Design review of a minibinder against a Clostridium gasigenes HipA N-terminal domain-containing protein

An arginine beside a tyrosine, on a short helical stretch, marked the site on the target, a HipA N-terminal domain-containing protein from Clostridium gasigenes. Its side chain offered a charged tip for acids and a long stem for nonpolar groups.

Target sequence: MSKEYILKAKDVTLGIITYNEIEDRFSFGAINKKDNYRLYPVRFYGLEPLGTLNLDKIVTDDDIRCFLEDRTYPRNRQGLSEILRELNMQEWNLVDFCDKTRMINLMDYYWLARNEKELAHKFITRE

Starting binder, 93 residues: SREEADALEARLEELAEELEAKYNVRVELRRDEDPDDFTIEFSSEKDEEAAFVAARYGELFVYDKFRPVYPAFLNPIETGGRPSFRLSIRPRQ

Predicted structure:
Amino acid sequence: MSKEYILKAKDVTLGIITYNEIEDRFSFGAINKKDNYRLYPVRFYGLEPLGTLNLDKIVTDDDIRCFLEDRTYPRNRQGLSEILRELNMQEWNLVDFCDKTRMINLMDYYWLARNEKELAHKFITRE
Amino acid sequence: SREEADALEARLEELAEELEAKYNVRVELRRDEDPDDFTIEFSSEKDEEAAFVAARYGELFVYDKFRPVYPAFLNPIETGGRPSFRLSIRPRQ
């Protein structure tokens, strides 16, 4: 079984993050990466030694987890139990955060949409 | 703390010098009004792409010690008639 999340930067679709529930592994498929290359998270490209970008990099499970974990509560946060109860969660779980928080972070415009028609202004009010 | 912020600033100054030399771009470091935040601006009169790539390398190099504070961008910002890429960051804990 797998779960799919549409990665957006504001209202631009960057691609699909897929979670394989059996293997406990994330993968990423970019959409239109050549035209929108400047919008992708830094770990989602290869950085070539001569200052060019490798747009053909295969984004790894670790790249995706690093990106996602920076956007959620740390496991040792004070008051974590209250936060989990408010989210109807029993324990810290990265995939559950994807489902429940859409991984919105006030520090950037990345978020996880459930479908292509969802718009950022319903979830993110910053310009 | 003050000492930790000063030490991190010194490391950012070293990074700025390395990126200027490596990518032949201008790198300006500022401590923001919030004493924990820093802004690094990357620009080049001749090679906007080099400034963009330098900003992305900078973001990656500081990742373990800093997190982005506000949209690390992505699109150029005009400063004094030249495009700049801004990386705003905050020390991790």

That arginine, Arg38, paired with Glu48 and Glu49 on the binder's second helix, which ran on past target Leu47 and Val42 toward Arg43 and Asp70. All structures and outcomes here were computed, and none was measured in a laboratory. Each candidate was compared with the parent sequence, the best design at that point, and its substitutions were carried forward only if it improved on it.

1. E48Q/F85D was predicted to bind far worse than the starting design. Binder Glu48 had formed a salt bridge with target Arg38, which Phe85 only grazed. Glutamine removed a charge, while aspartate put one in place of an aromatic ring on the fourth strand. Either could have contributed, and the candidate could not be placed reliably on the target.

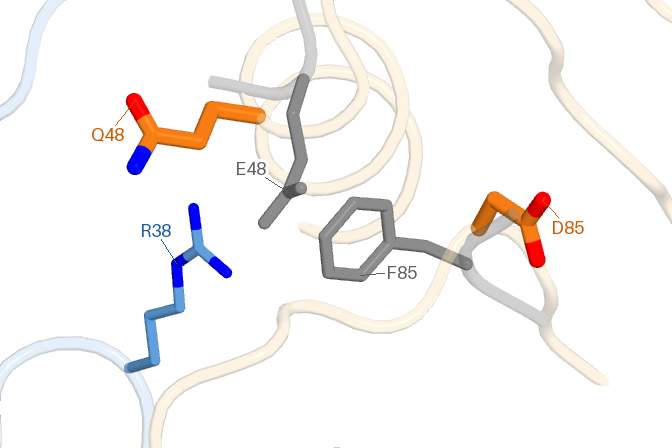
E48Q/F85D overlaid on the parent pose near target Arg38, with old side chains in gray, new ones in orange and target residues in blue. Only one of the repeated predictions is pictured each time, with dashes for its possible hydrogen bonds; a bond that most other predictions lack is treated as absent in the text.

2. Y57F/P71Y was computed to be strongly unfavorable. Binder Tyr57 had rested against target Leu47 and Gly51 and hydrogen-bonded to the Glu48 backbone, while the binder's loop residue Pro71 met target Met107. No dependable binding mode emerged, perhaps because the hydroxyl was gone or because the loop accommodated a large ring poorly.

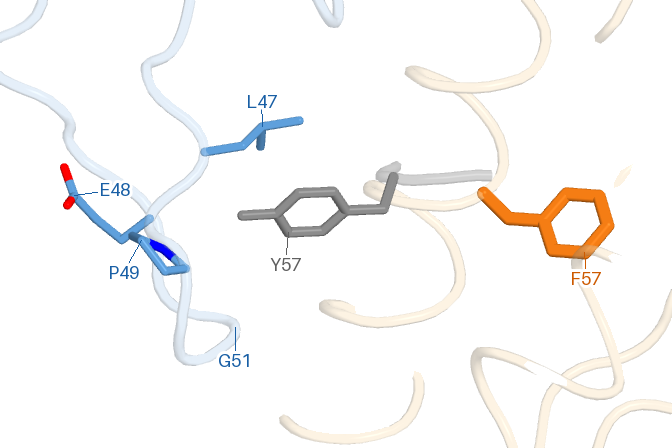
Y57F overlaid on the parent pose, with target Leu47, Glu48, Pro49 and Gly51.

3. With E49L/P71K, predicted binding was much worse. Leucine could reproduce neither binder Glu49's hydrogen bond to target Tyr37 nor its salt bridge with Arg38. Lysine brought a flexible, charged chain where proline had touched target Met107. Both were plausible costs, although the new contacts remained uncertain.

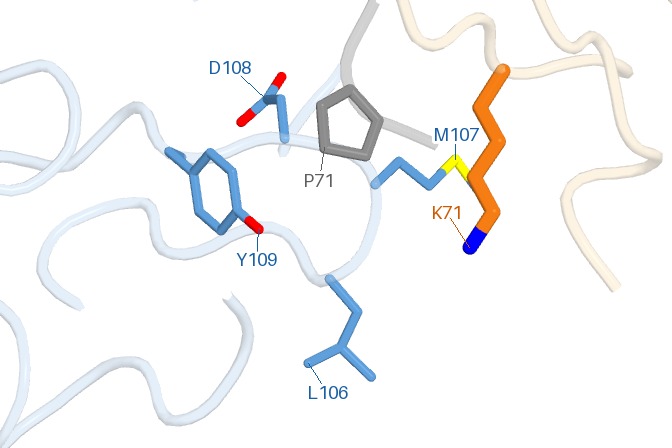
P71K superimposed on the parent pose beside target Leu106, Met107, Asp108 and Tyr109.

4. The F66V/Y70F candidate was also predicted to bind far worse. Binder Phe66 had no lasting target contact and Tyr70 only brushed target Met107, yet the complex lost its defined arrangement. The contacts did not explain this result.

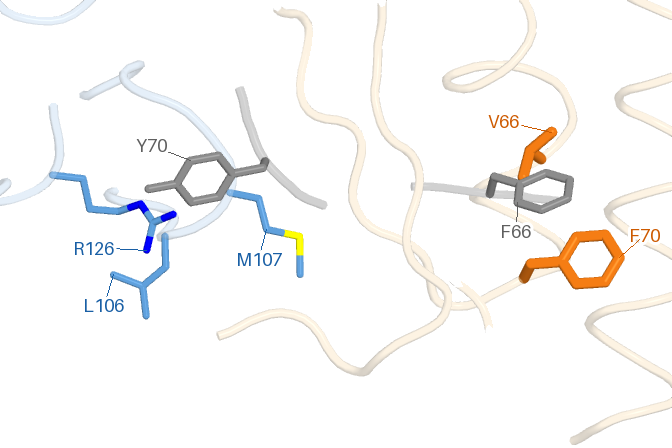
F66V/Y70F laid onto the parent pose, with target Leu106, Met107 and Arg126.

5. L60F/P68W was computed to be highly unfavorable. Binder Leu60 had fitted against target Val42 and Leu47, and Pro68 lay at the fringe of target Met107. Both replacements were larger hydrophobic residues, so crowding or a reshaped loop might explain why no convincing complex formed.

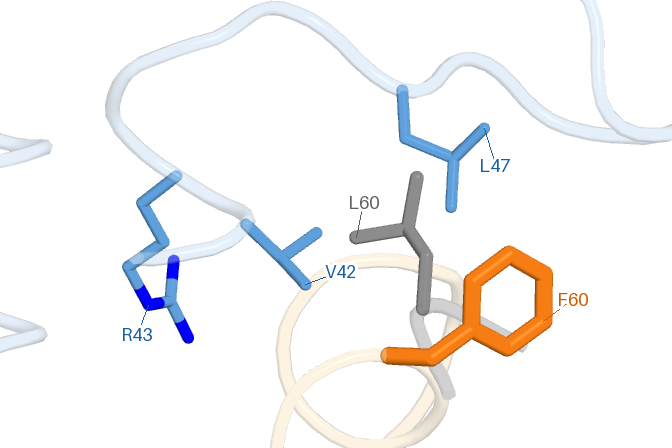
L60F beside target Val42, Arg43 and Leu47.

6. Predicted binding fell sharply for E48Y/P71A. Tyrosine lacked the charge with which binder Glu48 had engaged target Arg38, and alanine removed the proline ring next to target Met107. The candidate's placement was unresolved, and the two effects could not be separated.

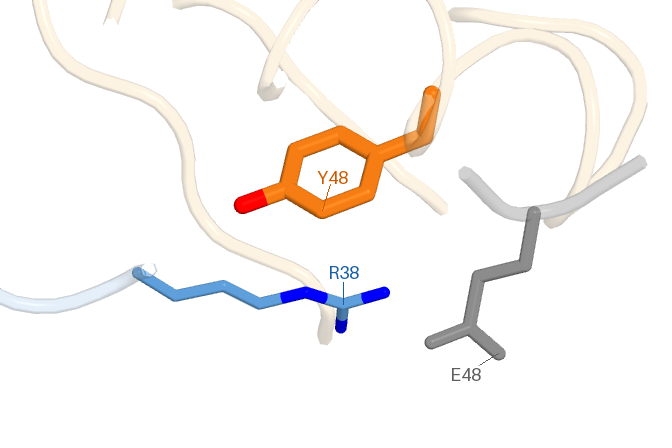
E48Y overlaid on the parent pose near target Arg38.

7. R56T/F73Y was predicted to bind much worse. Binder Arg56 had lain along target Val42 and hydrogen-bonded to the Tyr40 backbone, whereas binder Phe73 had no regular partner. Threonine was probably too short to reach that backbone and is less suited to a helix, but there was no trustworthy structure to confirm this.

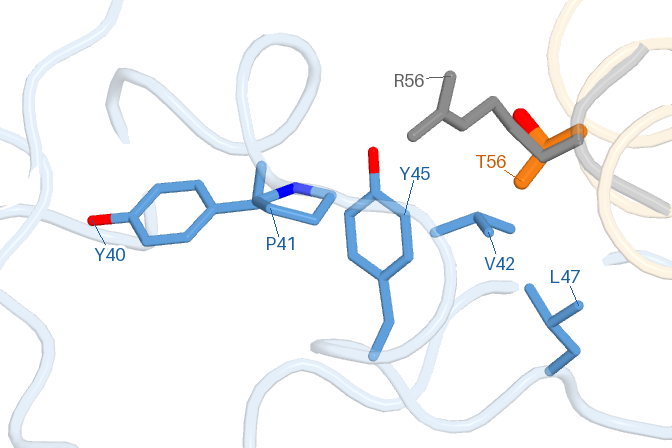
R56T laid onto the parent pose among target Tyr40, Pro41, Val42, Tyr45 and Leu47.

8. Replacing two tyrosines through Y57L/Y63K was computed to be very unfavorable. Binder Tyr57 had engaged target Leu47, Glu48 and Gly51, while Tyr63 lay against target Arg43 and Asp70 and hydrogen-bonded to the latter. Losing both rings and their hydroxyls may have left the helix too little support, as the binder found no clear orientation.

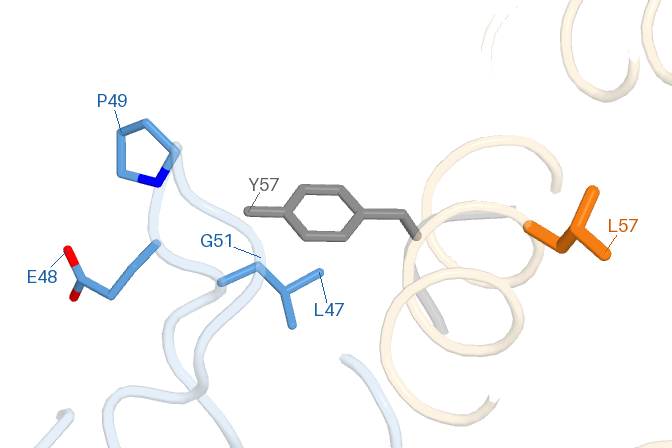
Y57L superimposed on the parent pose by target Leu47, Glu48, Pro49 and Gly51.

9. For E59P/Y70F, the prediction was far worse binding. Binder Glu59 had leaned on target Val42, and Tyr70 had skimmed target Met107. Proline lacks the backbone amide hydrogen needed within a helix, so it may have distorted the second helix. The complex was too uncertain to show this, and Y70F could also have contributed.

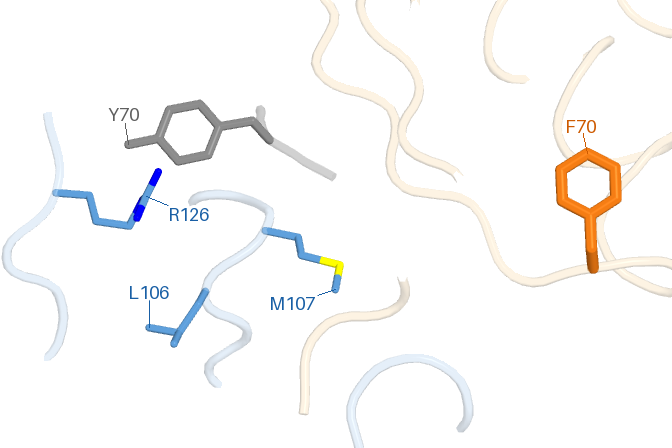
Y70F overlaid on the parent pose near target Leu106, Met107 and Arg126.

10. F52L/E59M was computed to be unfavorable. Binder Phe52 had covered target Tyr37 and Arg38, a surface that plausibly suited a flat aromatic ring better than leucine. Methionine removed the charge beside target Val42. Neither new side chain could be assigned reliable contacts.

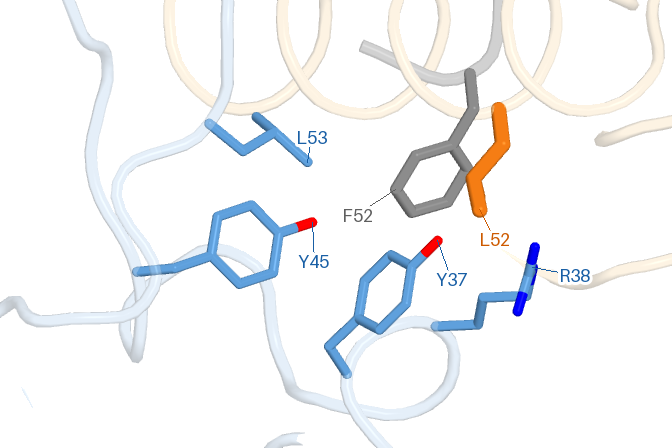
F52L with target Tyr37, Arg38, Tyr45 and Leu53.

11. E48D/Y57H was predicted to bind better and became the parent sequence. Binder Asp48 kept the salt bridge to target Arg38, while His57 retained only the Leu47 contact. The binder shifted: its Arg56 gained a hydrogen bond to target Tyr45, and its Arg67 met Cys66 and formed a salt bridge with Glu69. In exchange, binder Tyr23 left target Gly51, and binder Tyr63 left Asp70. The smaller side chains may have allowed this reseating, though neither could be credited alone.

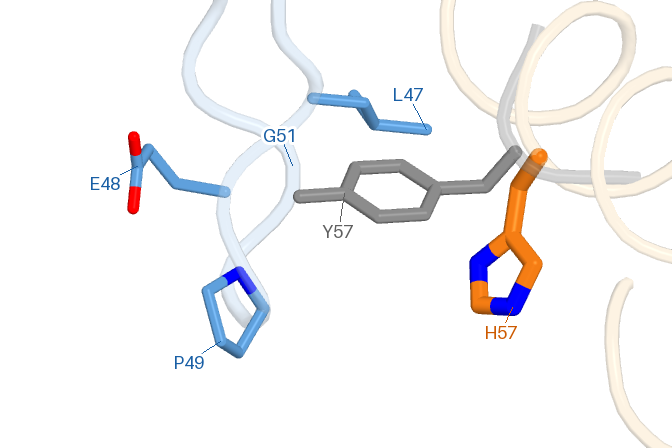
Y57H beside target Leu47, Glu48, Pro49 and Gly51.

12. Against the new parent, E49V/F73A was computed to be strongly unfavorable. Binder Glu49 had still engaged target Tyr37 and Arg38, and in this parent Phe73 rested on target Asn105 and Met107. Removing the acid and the ring probably weakened separate parts of the interface, and no credible arrangement remained.

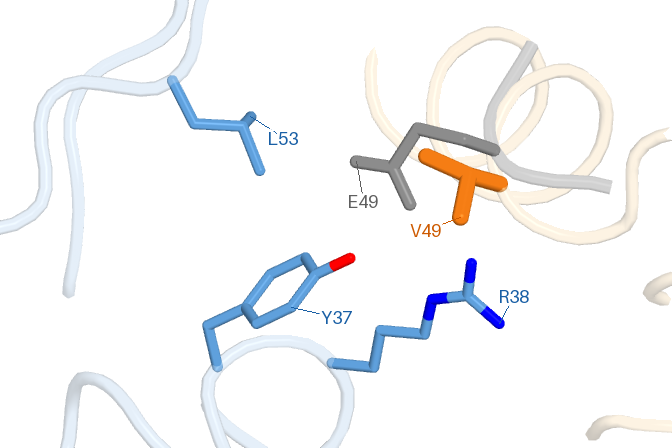
E49V laid onto the parent pose with target Tyr37, Arg38 and Leu53.

13. F73Y/R92K was predicted to bind worse. The binder's new tyrosine preserved the contacts with target Asn105 and Met107. Binder Lys92 still touched target Pro74 and hydrogen-bonded to the backbones of Glu69 and Thr72, but lost arginine's bond to the backbone of target Tyr73. Binder Pro71 also parted from target Asp70. Arginine's broad guanidinium group may have spanned this stretch of backbone better than a single amine.

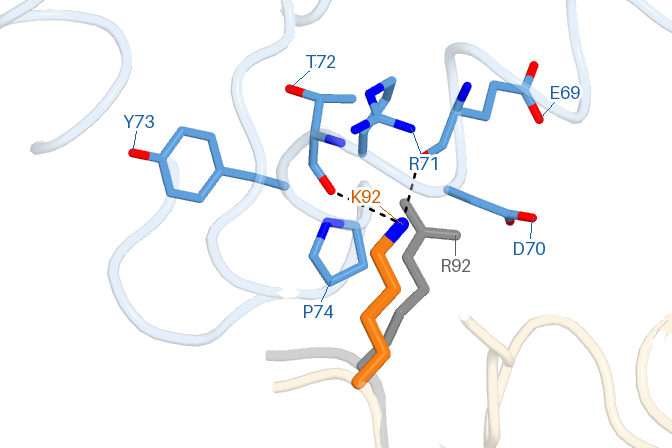
R92K alongside the target segment from Glu69 to Pro74.

14. Much worse binding was predicted for E49A/F52M. Binder Glu49 and Phe52 had both engaged target Tyr37 and Arg38, with the ring also reaching Leu53. Alanine and methionine supplied neither charge nor an aromatic face, a likely reason that the binder no longer settled into a definite position.

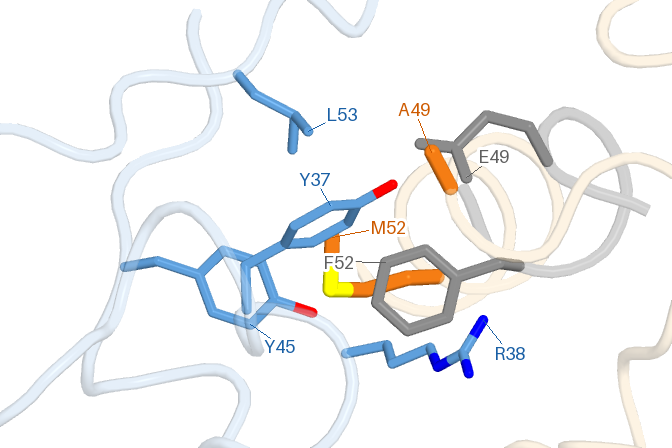
E49A/F52M near target Tyr37, Arg38, Tyr45 and Leu53.

15. V53A/F85I was computed to be unfavorable by a wide margin. Binder Val53 had sat against target Gly51, whereas alanine scarcely reached Gly51 or Leu47. Binder Ile85 lost phenylalanine's faint contact with target Arg38, and binder Glu49 no longer lay against Tyr37. The smaller side chains appeared to loosen the fit.

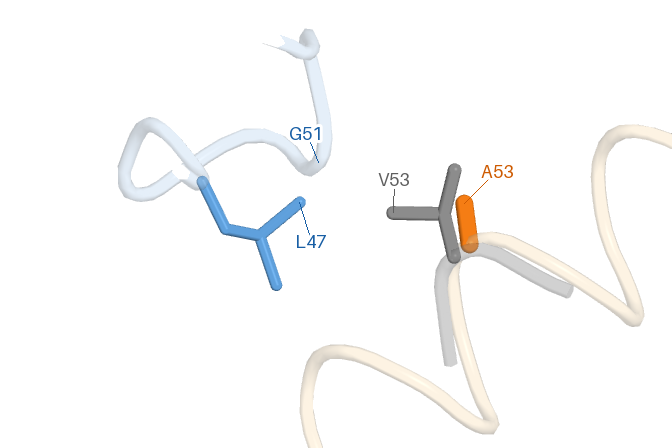
V53A opposite target Leu47 and Gly51.

16. Y63L/F73Y was predicted to bind about as well as the parent sequence and was not carried forward. Binder Tyr63 had pressed against target Arg43 and Cys66, while leucine only brushed Val42, Arg43 and Asp70. Binder Arg67 lost its contacts with target Cys66, Glu69 and Asp70, and the binder's new Tyr73 stayed on Asn105 and Met107. Those losses were either cheap or offset in a way the contacts did not reveal. The tolerance of F73Y here also hinted that R92K was the liability in candidate 13.

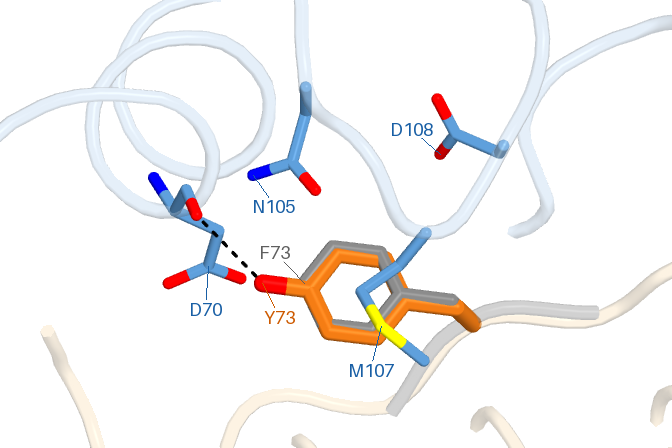
F73Y with target Asp70, Asn105, Met107 and Asp108.

17. V53I/L74Y was computed to be strongly favorable, and both substitutions were kept. Binder Ile53 held the contact with target Gly51 and extended to Leu47. Binder Leu74 had lacked a steady partner in the parent, but tyrosine hydrogen-bonded to the backbone of target Arg38. Elsewhere, binder Phe85 closed onto Arg38, Ser88 met target Met107, and Arg92 added a hydrogen bond to target Thr72. Fuller nonpolar contact and a new polar anchor may both have helped, but neither was tested alone.

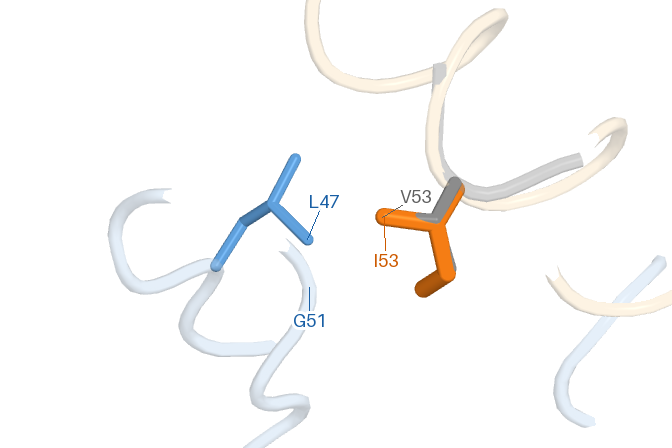
V53I opposite target Leu47 and Gly51.

The best design was candidate 17, carrying E48D/V53I/Y57H/L74Y. It was predicted to bind far better than the start, with a confidently modelled interface.

Final sequence: SREEADALEARLEELAEELEAKYNVRVELRRDEDPDDFTIEFSSEKDDEAAFIAARHGELFVYDKFRPVYPAFYNPIETGGRPSFRLSIRPRQ

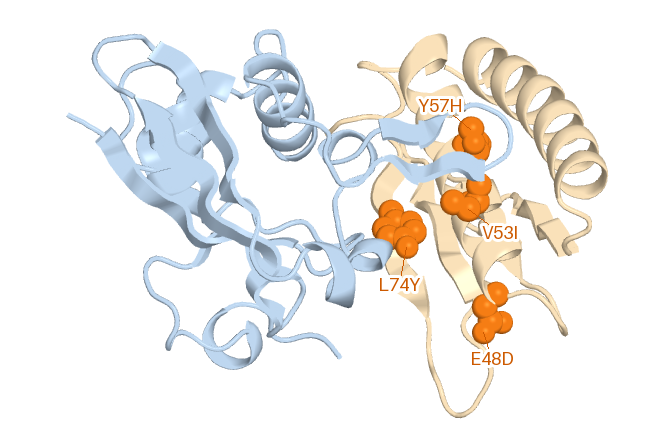
The whole final complex, with the target in pale blue, the binder in pale orange and the E48D/V53I/Y57H/L74Y side chains as orange spheres.

Because substitutions came in pairs, preferences at single positions remained inferences. The predictions favored a binder that surrounded target Tyr37 and Arg38 with an acid at position 49, aromatic rings at 52 and 85, and a tyrosine at 74 reaching the backbone. Both improved candidates also had an acid at 48, although it was not among the final contacts. Along target Val42, Leu47 and Gly51, the favored binder residues were aliphatic ones such as Ile53 and Leu60, together with the compact ring of His57, which in the final complex also touched target Pro49 and hydrogen-bonded to the Glu48 backbone.

Around that core, the predictions favored long, hydrogen-bonding arginines on the binder: Arg56 for target Tyr40 and Tyr45, and Arg92 for the backbone of target Glu69, Thr72 and Tyr73. Either phenylalanine or tyrosine at binder position 73 covered target Asn105 and Met107, while the contacts of binder Tyr63 and Arg67 appeared more negotiable. The computed outcomes argued against removing the acids near target Arg38, shrinking binder positions 52, 53 or 56, enlarging Leu60, replacing Pro71, or putting proline into the second helix.